User: The target is an IPExxxVDY family protein from Pasteurellaceae.

Target sequence: MKKFVGDINIFLNALGEKQGSNLILKAISIVATDFEVEYFECDNIQHTYFHFFKRGVDFVFSKNNDSEFLESIFFYVNKYNNEYYEYPFLEQLFLELDNKFTQNDLIVKFGKPEAYSDNWIRYSINNKYVHFEFNELKELSQITLFIK

Starting minibinder: MERRFYRRIQFVARFMARRLLRRNDDDDDDLDEDEIRAIIRSMLRNNLGGDGDDEELVDFIFHEVQIYRRIFQ

A model of the two together, with the target as the first chain:
């Protein structure tokens, strides 16, 4: 696959970093100057959400016994309900796509994906994942960046 | 309150999806649909403050779990 170009690399570099690191602060600054914090705990595992409702973004941190690290970032485009606006900087996120986000556009630009189906496509880079999801009209609805 | 409740359903679904995928990698003891729904009813009662007997809500959460399993697989 070909190398990604754009803000995407800043967000990918932030994955796996501890909360408060310079790489995460850089990623946050692209999205907005403020966000809301929400805590969630299940089975003694804590998660912290940074909600950027007016920018269509969530950062999700996972905390184990001794560290809190960024495990995923969600970019909402056409999928969210009334809570999130659409992510407004898609052109800057993937500069080489020139705002063309069909499954075919992705394959032409980036090559063979790690996995795909009729309504999604996923790429893998150094154990980090970029998942593109499409609605029934074949329009991009969500991008998810995550580590396993 | 209603929006916050739906948002927290997403948290549960994402959490469950990751947990189920990690179990599938490590053993041959896959959870069936009834077992997954039982876990959902427990989380609905214990983590969301909802009615564990609300089968429509359980079905909705089950569907959301399957979506995130697809994303994180």
């Amino acid at each position: 696959m070909k190398k990604f170009v754009g803000d995407i690399n800043i967000f990918l570099n932030a994955l796996g970093e501890k909360q408060g690191s310079n790489l995460i602060l850089k990623a946050i600054s692209i999205v907005a100057t403020d966000f809301e914090v929400e805590y969630f705990e299940c089975d003694n595992i804590q998660h912290t959400y940074f909600h950027f409702f007016k920018r269509g973004v969530d950062f999700v941190f996972s905390k184990n016994n001794d560290s809190e690290f960024l495990e995923s970032i969600f970019f909402y485009v056409n999928k969210y309900n009334n809570e999130y606006y659409e992510y407004p900087f898609l052109e800057q996120l993937f500069l080489e796509l020139d705002n063309k986000f069909t499954q075919n556009d992705l394959i032409v630009k980036f090559g063979k994906p790690e996995a795909y189906s009729d309504n999604w496509i996923r790429y893998s880079i150094n154990n980090k994942y970029v998942h593109f999801e499409f609605n029934e009209l074949k329009e991009l609805s969500q991008i998810t960046l995550f580590i396993k | 309150m209603e929006r916050r409740f739906y948002r927290r359903i997403q948290f549960v679904a994402r959490f469950m999806a990751r947990r189920l995928l990690r179990r599938n990698d490590d053993d041959d003891d896959d959870l069936d649909e009834d077992e997954i729904r039982a876990i959902i009813r427990s989380m609905l009662r214990n983590n969301l403050g909802g009615d564990g007997d609300d089968e429509e809500l359980v079905d909705f959460i089950f569907h959301e779990v399957q979506i995130y399993r697809r994303i994180f697989q």

The structures and outcomes here come from computed predictions rather than measurements.

The first trial puts lysine in place of binder Arg7 and histidine in place of Arg70. What happens?

Expert: Arg7 forms salt bridges with target Glu38 and Glu83, while Arg70 pairs with target Glu133 and rests on Trp120. Predicted affinity falls sharply. No reliable complex emerges, so either arginine may matter, and the starting design remains the parent sequence.

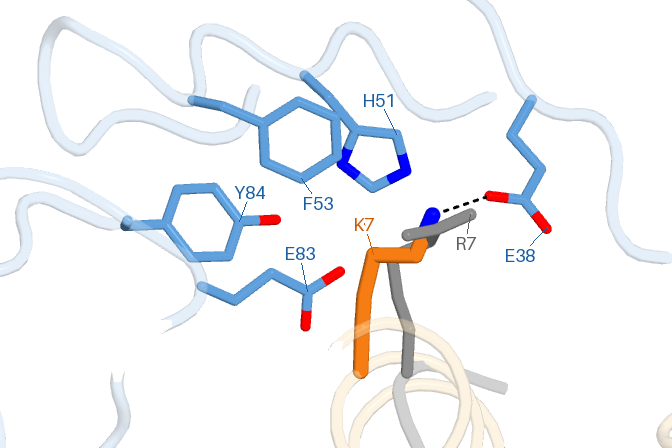
Lysine (orange) in place of binder Arg7 (gray), with target Glu38, Phe53 and Glu83 in blue. Here and below, any dashes link polar atoms that lie close in one sampled model; the discussion ignores those that don't recur across predictions.

User: What about asparagine in place of Arg3 and tyrosine in place of Phe15?

Expert: Arg3 touches target Glu83, and Phe15 lies against target Cys42, Asp43, Ile45 and His47. Predicted binding is improved, and both mutations are kept. Asn3 still touches Glu83. Tyr15 loses Ile45 but hydrogen-bonds to Asp43, so its hydroxyl may contribute to the gain.

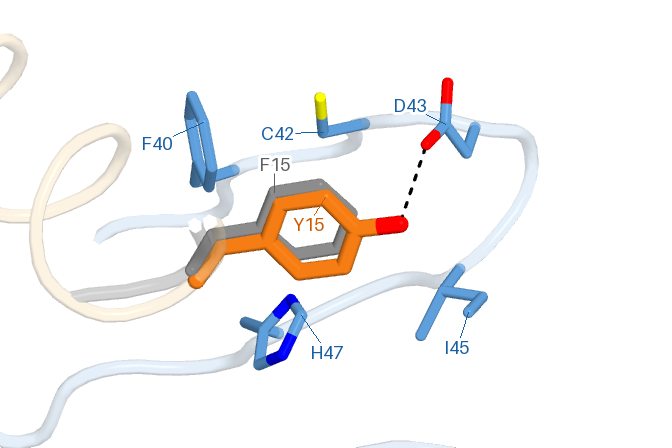
Tyrosine in place of Phe15, beside target Cys42, Asp43 and His47.

User: And aspartate in place of Tyr6, with tyrosine in place of Phe11?

Expert: Tyr6 grazes target Asn81, while Phe11 sits among target Glu38, Phe40, Tyr49 and His51. This scores far below the parent sequence. Asp6 has no stable contact, Tyr11 shifts to hydrogen-bond with target His47, and binder Arg8 and Val12 lose contacts. That rearrangement could be responsible, as could aspartate's poor fit to a helix.

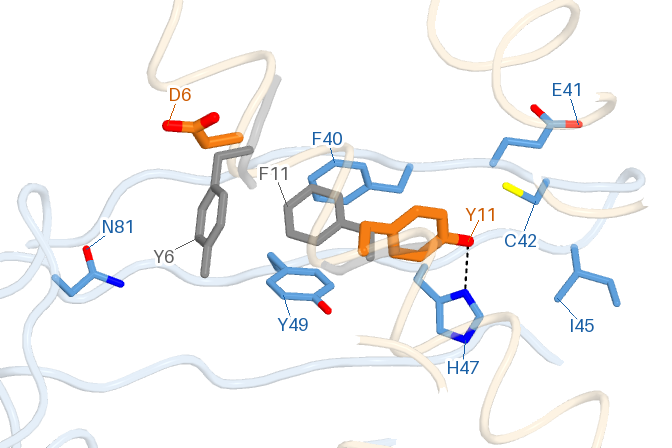
Tyrosine in place of Phe11 and aspartate in place of Tyr6, with target Phe40, His47 and Asn81.

User: Suppose aspartate in place of Tyr6 comes with phenylalanine in place of Tyr68?

Expert: Tyr6 is peripheral, and Tyr68 leans on target Phe74. Predicted binding is greatly reduced, with no dependable pose. Asp6 recurs from the previous trial, making it a suspect, but neither mutation is isolated.

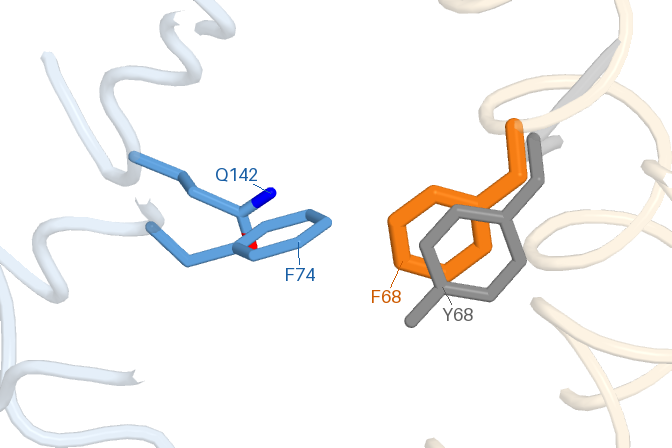
Phenylalanine in place of Tyr68, near target Phe74 and Gln142.

User: How about methionine in place of Arg7 and glycine in place of Arg18?

Expert: Arg7 pairs with target Glu38 and Glu83; Arg18 pairs with target Glu71 and bonds to the Ile147 backbone. The variant is predicted to bind far more weakly and cannot be placed with confidence. Lost charge pairing could explain this, or glycine may loosen the helix.

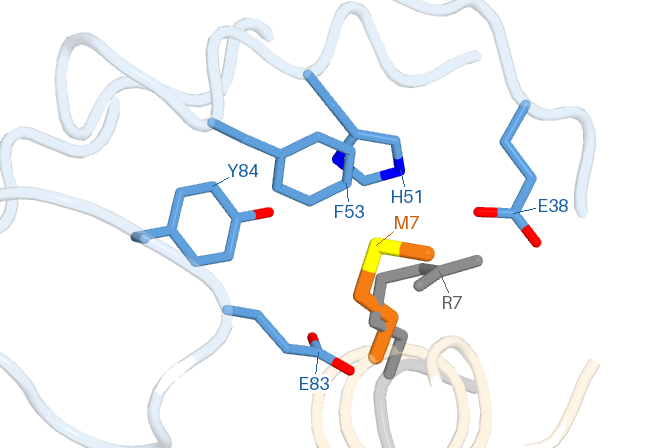
Methionine in place of Arg7, near target Glu38, Phe53 and Glu83.

User: What of phenylalanine in place of Tyr68 with asparagine in place of Ile71?

Expert: Tyr68 meets target Phe74. Ile71 nestles against target His131 and Thr144, its backbone bonding to Arg122. Predicted affinity falls steeply. There is no trustworthy structure to explain why, though small, polar asparagine may be a poor substitute for isoleucine's packing.

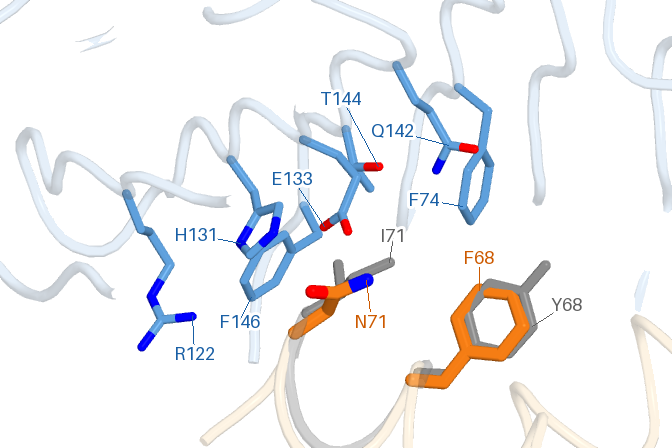
Asparagine in place of Ile71 and phenylalanine in place of Tyr68, overlaid on the parent pose near target Phe74, His131 and Thr144.

User: And tyrosine in place of Arg14, with histidine in place of Tyr15?

Expert: Arg14 hydrogen-bonds to target Tyr49 and Tyr76 and touches Phe74; Tyr15 bonds to target Asp43. The pair scores above the parent sequence and replaces it. Tyr14 fits against target His47, Val60, Glu71, Ser72 and Phe74, hydrogen-bonding to Glu71 and Ser72. His15 bonds to target Asp43 and His47, and binder Arg22 gains a salt bridge to Glu71. Tyr14's combination of ring packing and polar bonding plausibly helps, though its share is not isolated.

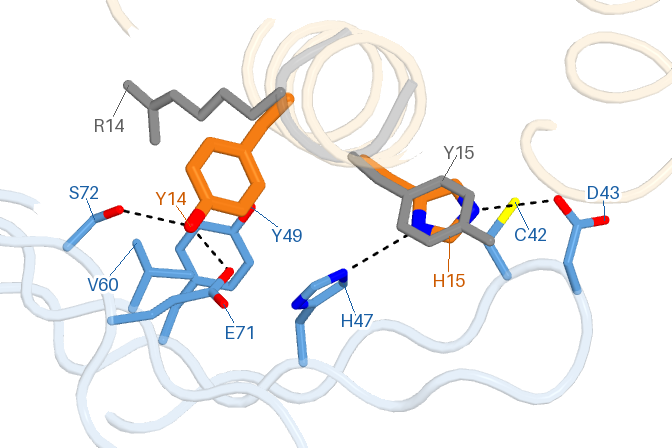
Tyrosine in place of Arg14 and histidine in place of Tyr15, with target Asp43, His47, Glu71 and Ser72.

User: What follows from tyrosine in place of His15 and lysine in place of Met43?

Expert: His15 bonds to target Asp43 and His47, and Met43, on the binder's second helix, touches target Cys42. Predicted affinity rises, and both mutations carry forward. Tyr15 retains the Asp43 bond, while Lys43 keeps the Cys42 contact and adds a salt bridge to Asp43. That extra charge pair or the larger ring may help.

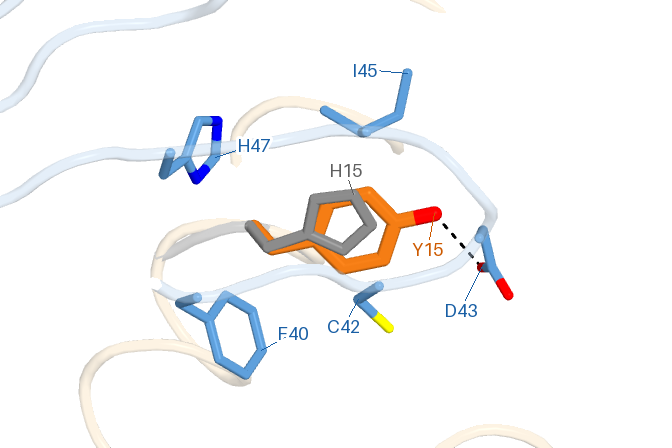
Tyrosine in place of His15, beside target Cys42, Asp43, Ile45 and His47.

User: How do lysine in place of Arg8 and arginine in place of Gln10 fare?

Expert: Arg8 now only brushes target Tyr39 and Phe40, and Gln10 skims target Tyr49. Predicted binding is reduced. Lys8 and Arg10 form salt bridges with target Glu38 and Glu83 respectively, but binder Arg7 loses its packing against Glu83, and binder Arg19 its bridge to target Asp43. The new pairs may come at the expense of better ones.

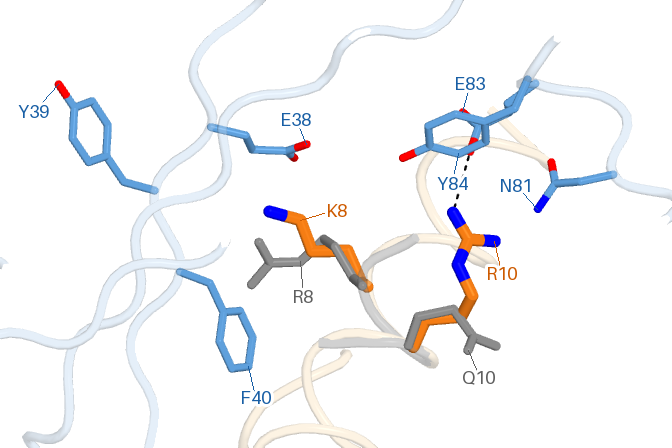
Arginine in place of Gln10 and lysine in place of Arg8, near target Glu38 and Glu83.

User: What if lysine in place of Arg8 accompanies serine in place of Phe11?

Expert: Arg8 is marginal, whereas Phe11 contacts target Glu38, Phe40, Tyr49 and His51. Predicted binding is essentially unchanged, so the parent sequence stays. Lys8 finds no lasting partner, and Ser11 still touches Phe40 and Tyr49. Binder Tyr15 also reaches Phe40, perhaps offsetting the missing ring.

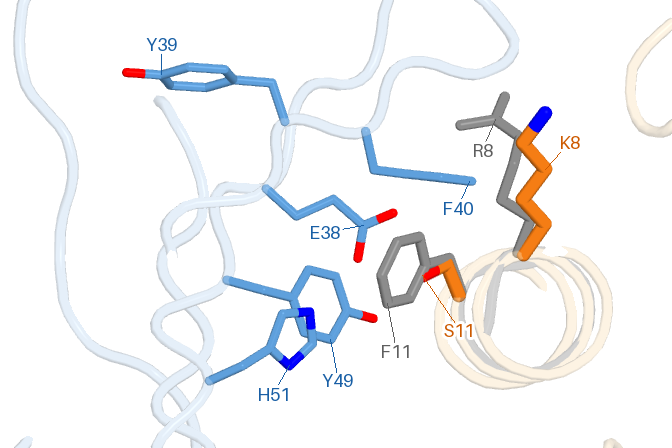
Serine in place of Phe11 and lysine in place of Arg8, with target Glu38, Phe40 and Tyr49.

User: And lysine in place of Arg19, with glutamate in place of Ile71?

Expert: Arg19 pairs with target Asp43, and Ile71 lies against target His131, Thr144 and Phe146. The result scores far below the parent sequence, without a credible pose. Lysine preserves its position's charge, so putting an acid into the isoleucine's packing site seems the likelier cause.

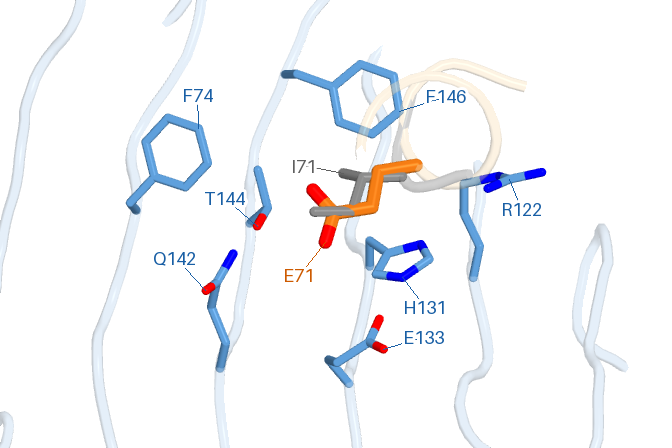
Glutamate in place of Ile71, overlaid on the parent pose near target His131, Thr144 and Phe146.

User: What about lysine in place of Arg4 and leucine in place of Val12?

Expert: Arg4 hardly reaches target Glu38, and Val12 rests on target Phe40. Predicted affinity holds about level, and neither mutation is kept. Both replacements make the same contacts as before, as might be expected from their similar chemistry.

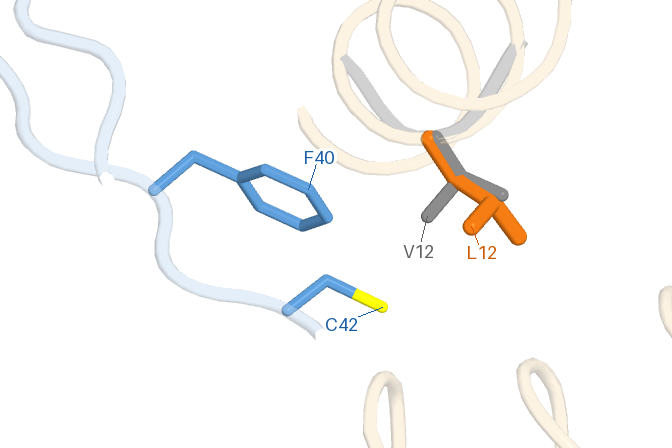
Leucine in place of Val12, beside target Phe40 and Cys42.

User: How about methionine in place of Tyr14 and tryptophan in place of Arg18?

Expert: Both old residues bond to target Glu71 and Ser72. Predicted binding is much reduced. Met14 touches target Tyr49 and Phe74, Trp18 lies on target Ile45, and binder Arg22 loses its bridge to Glu71. Dismantling this polar network probably accounts for the drop.

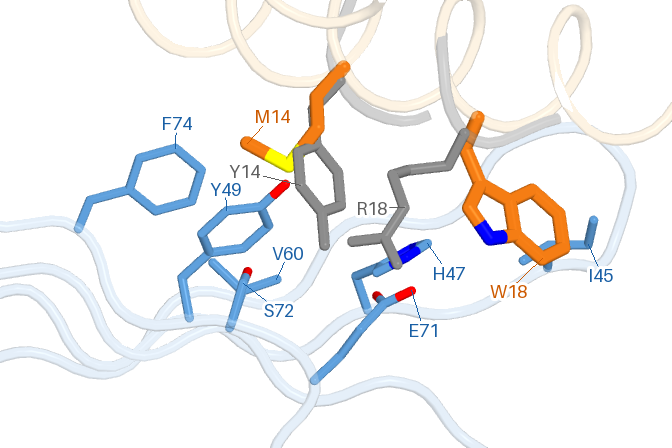
Methionine in place of Tyr14 and tryptophan in place of Arg18, with target Ile45, Glu71, Ser72 and Phe74.

User: And asparagine in place of Arg4, with glutamine in place of Arg18?

Expert: Arg4 grazes target Glu38; Arg18 engages target Glu71, Ser72 and the Ile147 backbone. This variant is predicted to bind more weakly. Asn4 stays marginal, and Gln18 only brushes Glu71 and Ser72. The lost bonds, or less positive charge facing an acidic surface, may contribute.

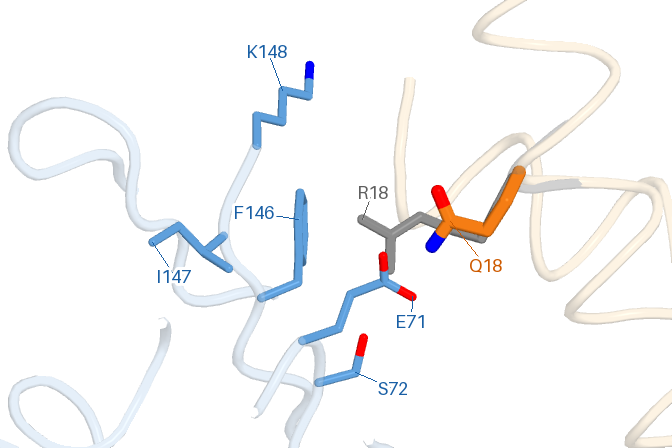
Glutamine in place of Arg18, near target Glu71, Ser72 and Ile147.

User: What does glutamate in place of both Tyr15 and Ile71 do?

Expert: Tyr15 bonds to target Asp43, and Ile71 contacts target His131, Thr144 and Phe146. Predicted affinity falls a long way, leaving no reliable pose. Glu15 might repel Asp43, while a charge at binder position 71 may again be costly to bury.

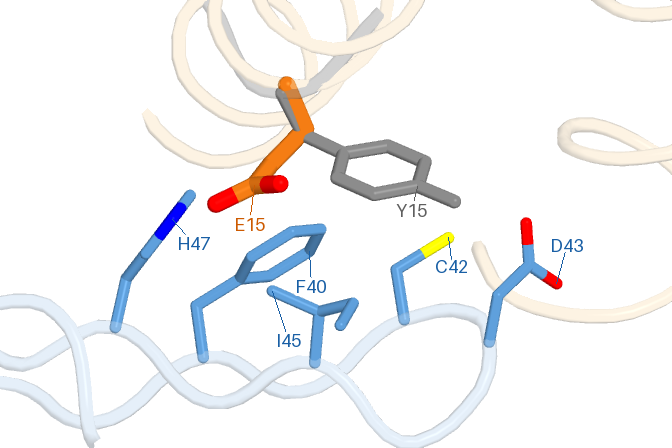
Glutamate in place of Tyr15, overlaid on the parent pose near target Cys42, Asp43 and His47.

User: What about leucine in place of both Val12 and Arg18?

Expert: Val12 touches target Phe40, and Arg18 bonds to target Glu71, Ser72 and Ile147. This scores about level with the parent sequence, which is retained. Leu12 keeps the Phe40 contact, while Leu18 scarcely reaches Glu71. Arg18's bonds therefore look dispensable here, and the contacts do not explain why the glutamine variant fares worse.

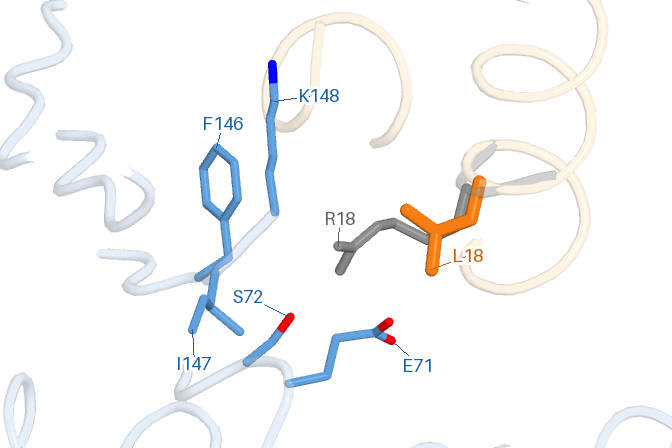
Leucine in place of Arg18, near target Glu71, Ser72 and Ile147.

User: And glutamine in place of Asn3, with lysine in place of Tyr14?

Expert: Asn3 touches target Glu83, and Tyr14 spans target His47, Val60, Glu71, Ser72 and Phe74. Predicted binding is reduced. Gln3 preserves its contact, but Lys14 keeps only Phe74, which suggests that the missing ring and its hydrogen bonds are the cause.

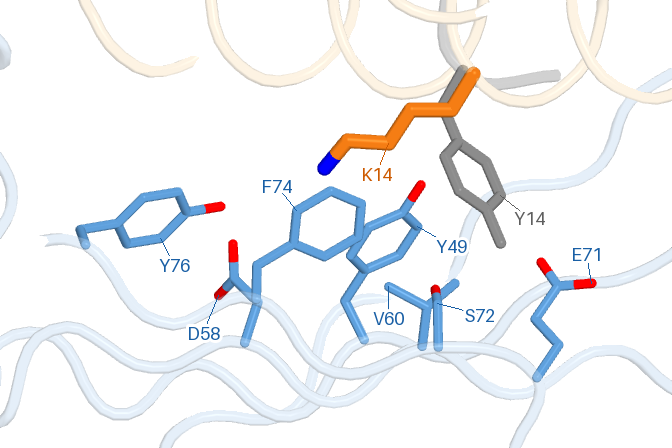
Lysine in place of Tyr14, with target Val60, Glu71, Ser72 and Phe74.

User: Which design is best overall?

Expert: It has asparagine in place of Arg3, tyrosine in place of both Arg14 and Phe15, and lysine in place of Met43. It scores far above the starting design, with a confidently predicted interface.

Its sequence: MENRFYRRIQFVAYYMARRLLRRNDDDDDDLDEDEIRAIIRSKLRNNLGGDGDDEELVDFIFHEVQIYRRIFQ

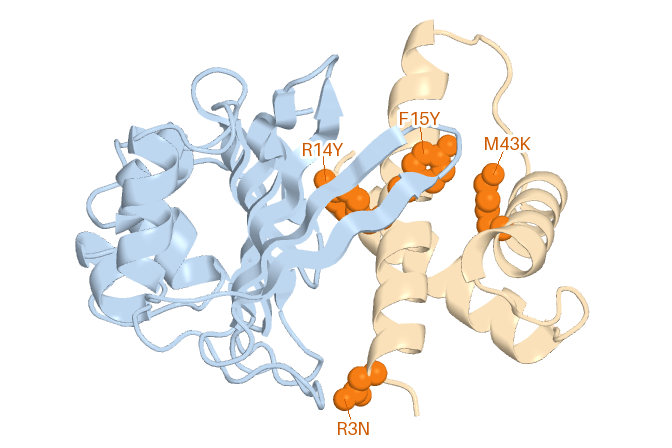
The final complex, with the target pale blue, the binder pale orange and the side chains that differ from the start as orange spheres.

User: What does this target want from a binder?

Expert: The predictions favor a first helix that lays hydrogen-bonding rings on the target's strands: tyrosine at binder position 14, reaching target Glu71 and Ser72, and tyrosine or perhaps histidine at 15, reaching target Asp43. They also favor positive side chains facing target acids, with Arg7 at Glu38 and Glu83, Arg19 and Lys43 at Asp43, and Arg22 at Glu71. On the third helix, they favor keeping Arg70 beside target Glu133, and Tyr68, Ile71 and Phe72 against the patch around target Phe74, Thr144 and Phe146.

Binder positions 11, 12 and 18 tolerate some substitutions. The predictions disfavor variants with an acid at 6 or 15, a polar or charged residue at 71, or a replacement for Arg7 or Tyr14, and extra salt bridges do not guarantee a gain. Because the mutations come in pairs, each preference for a single position remains an inference.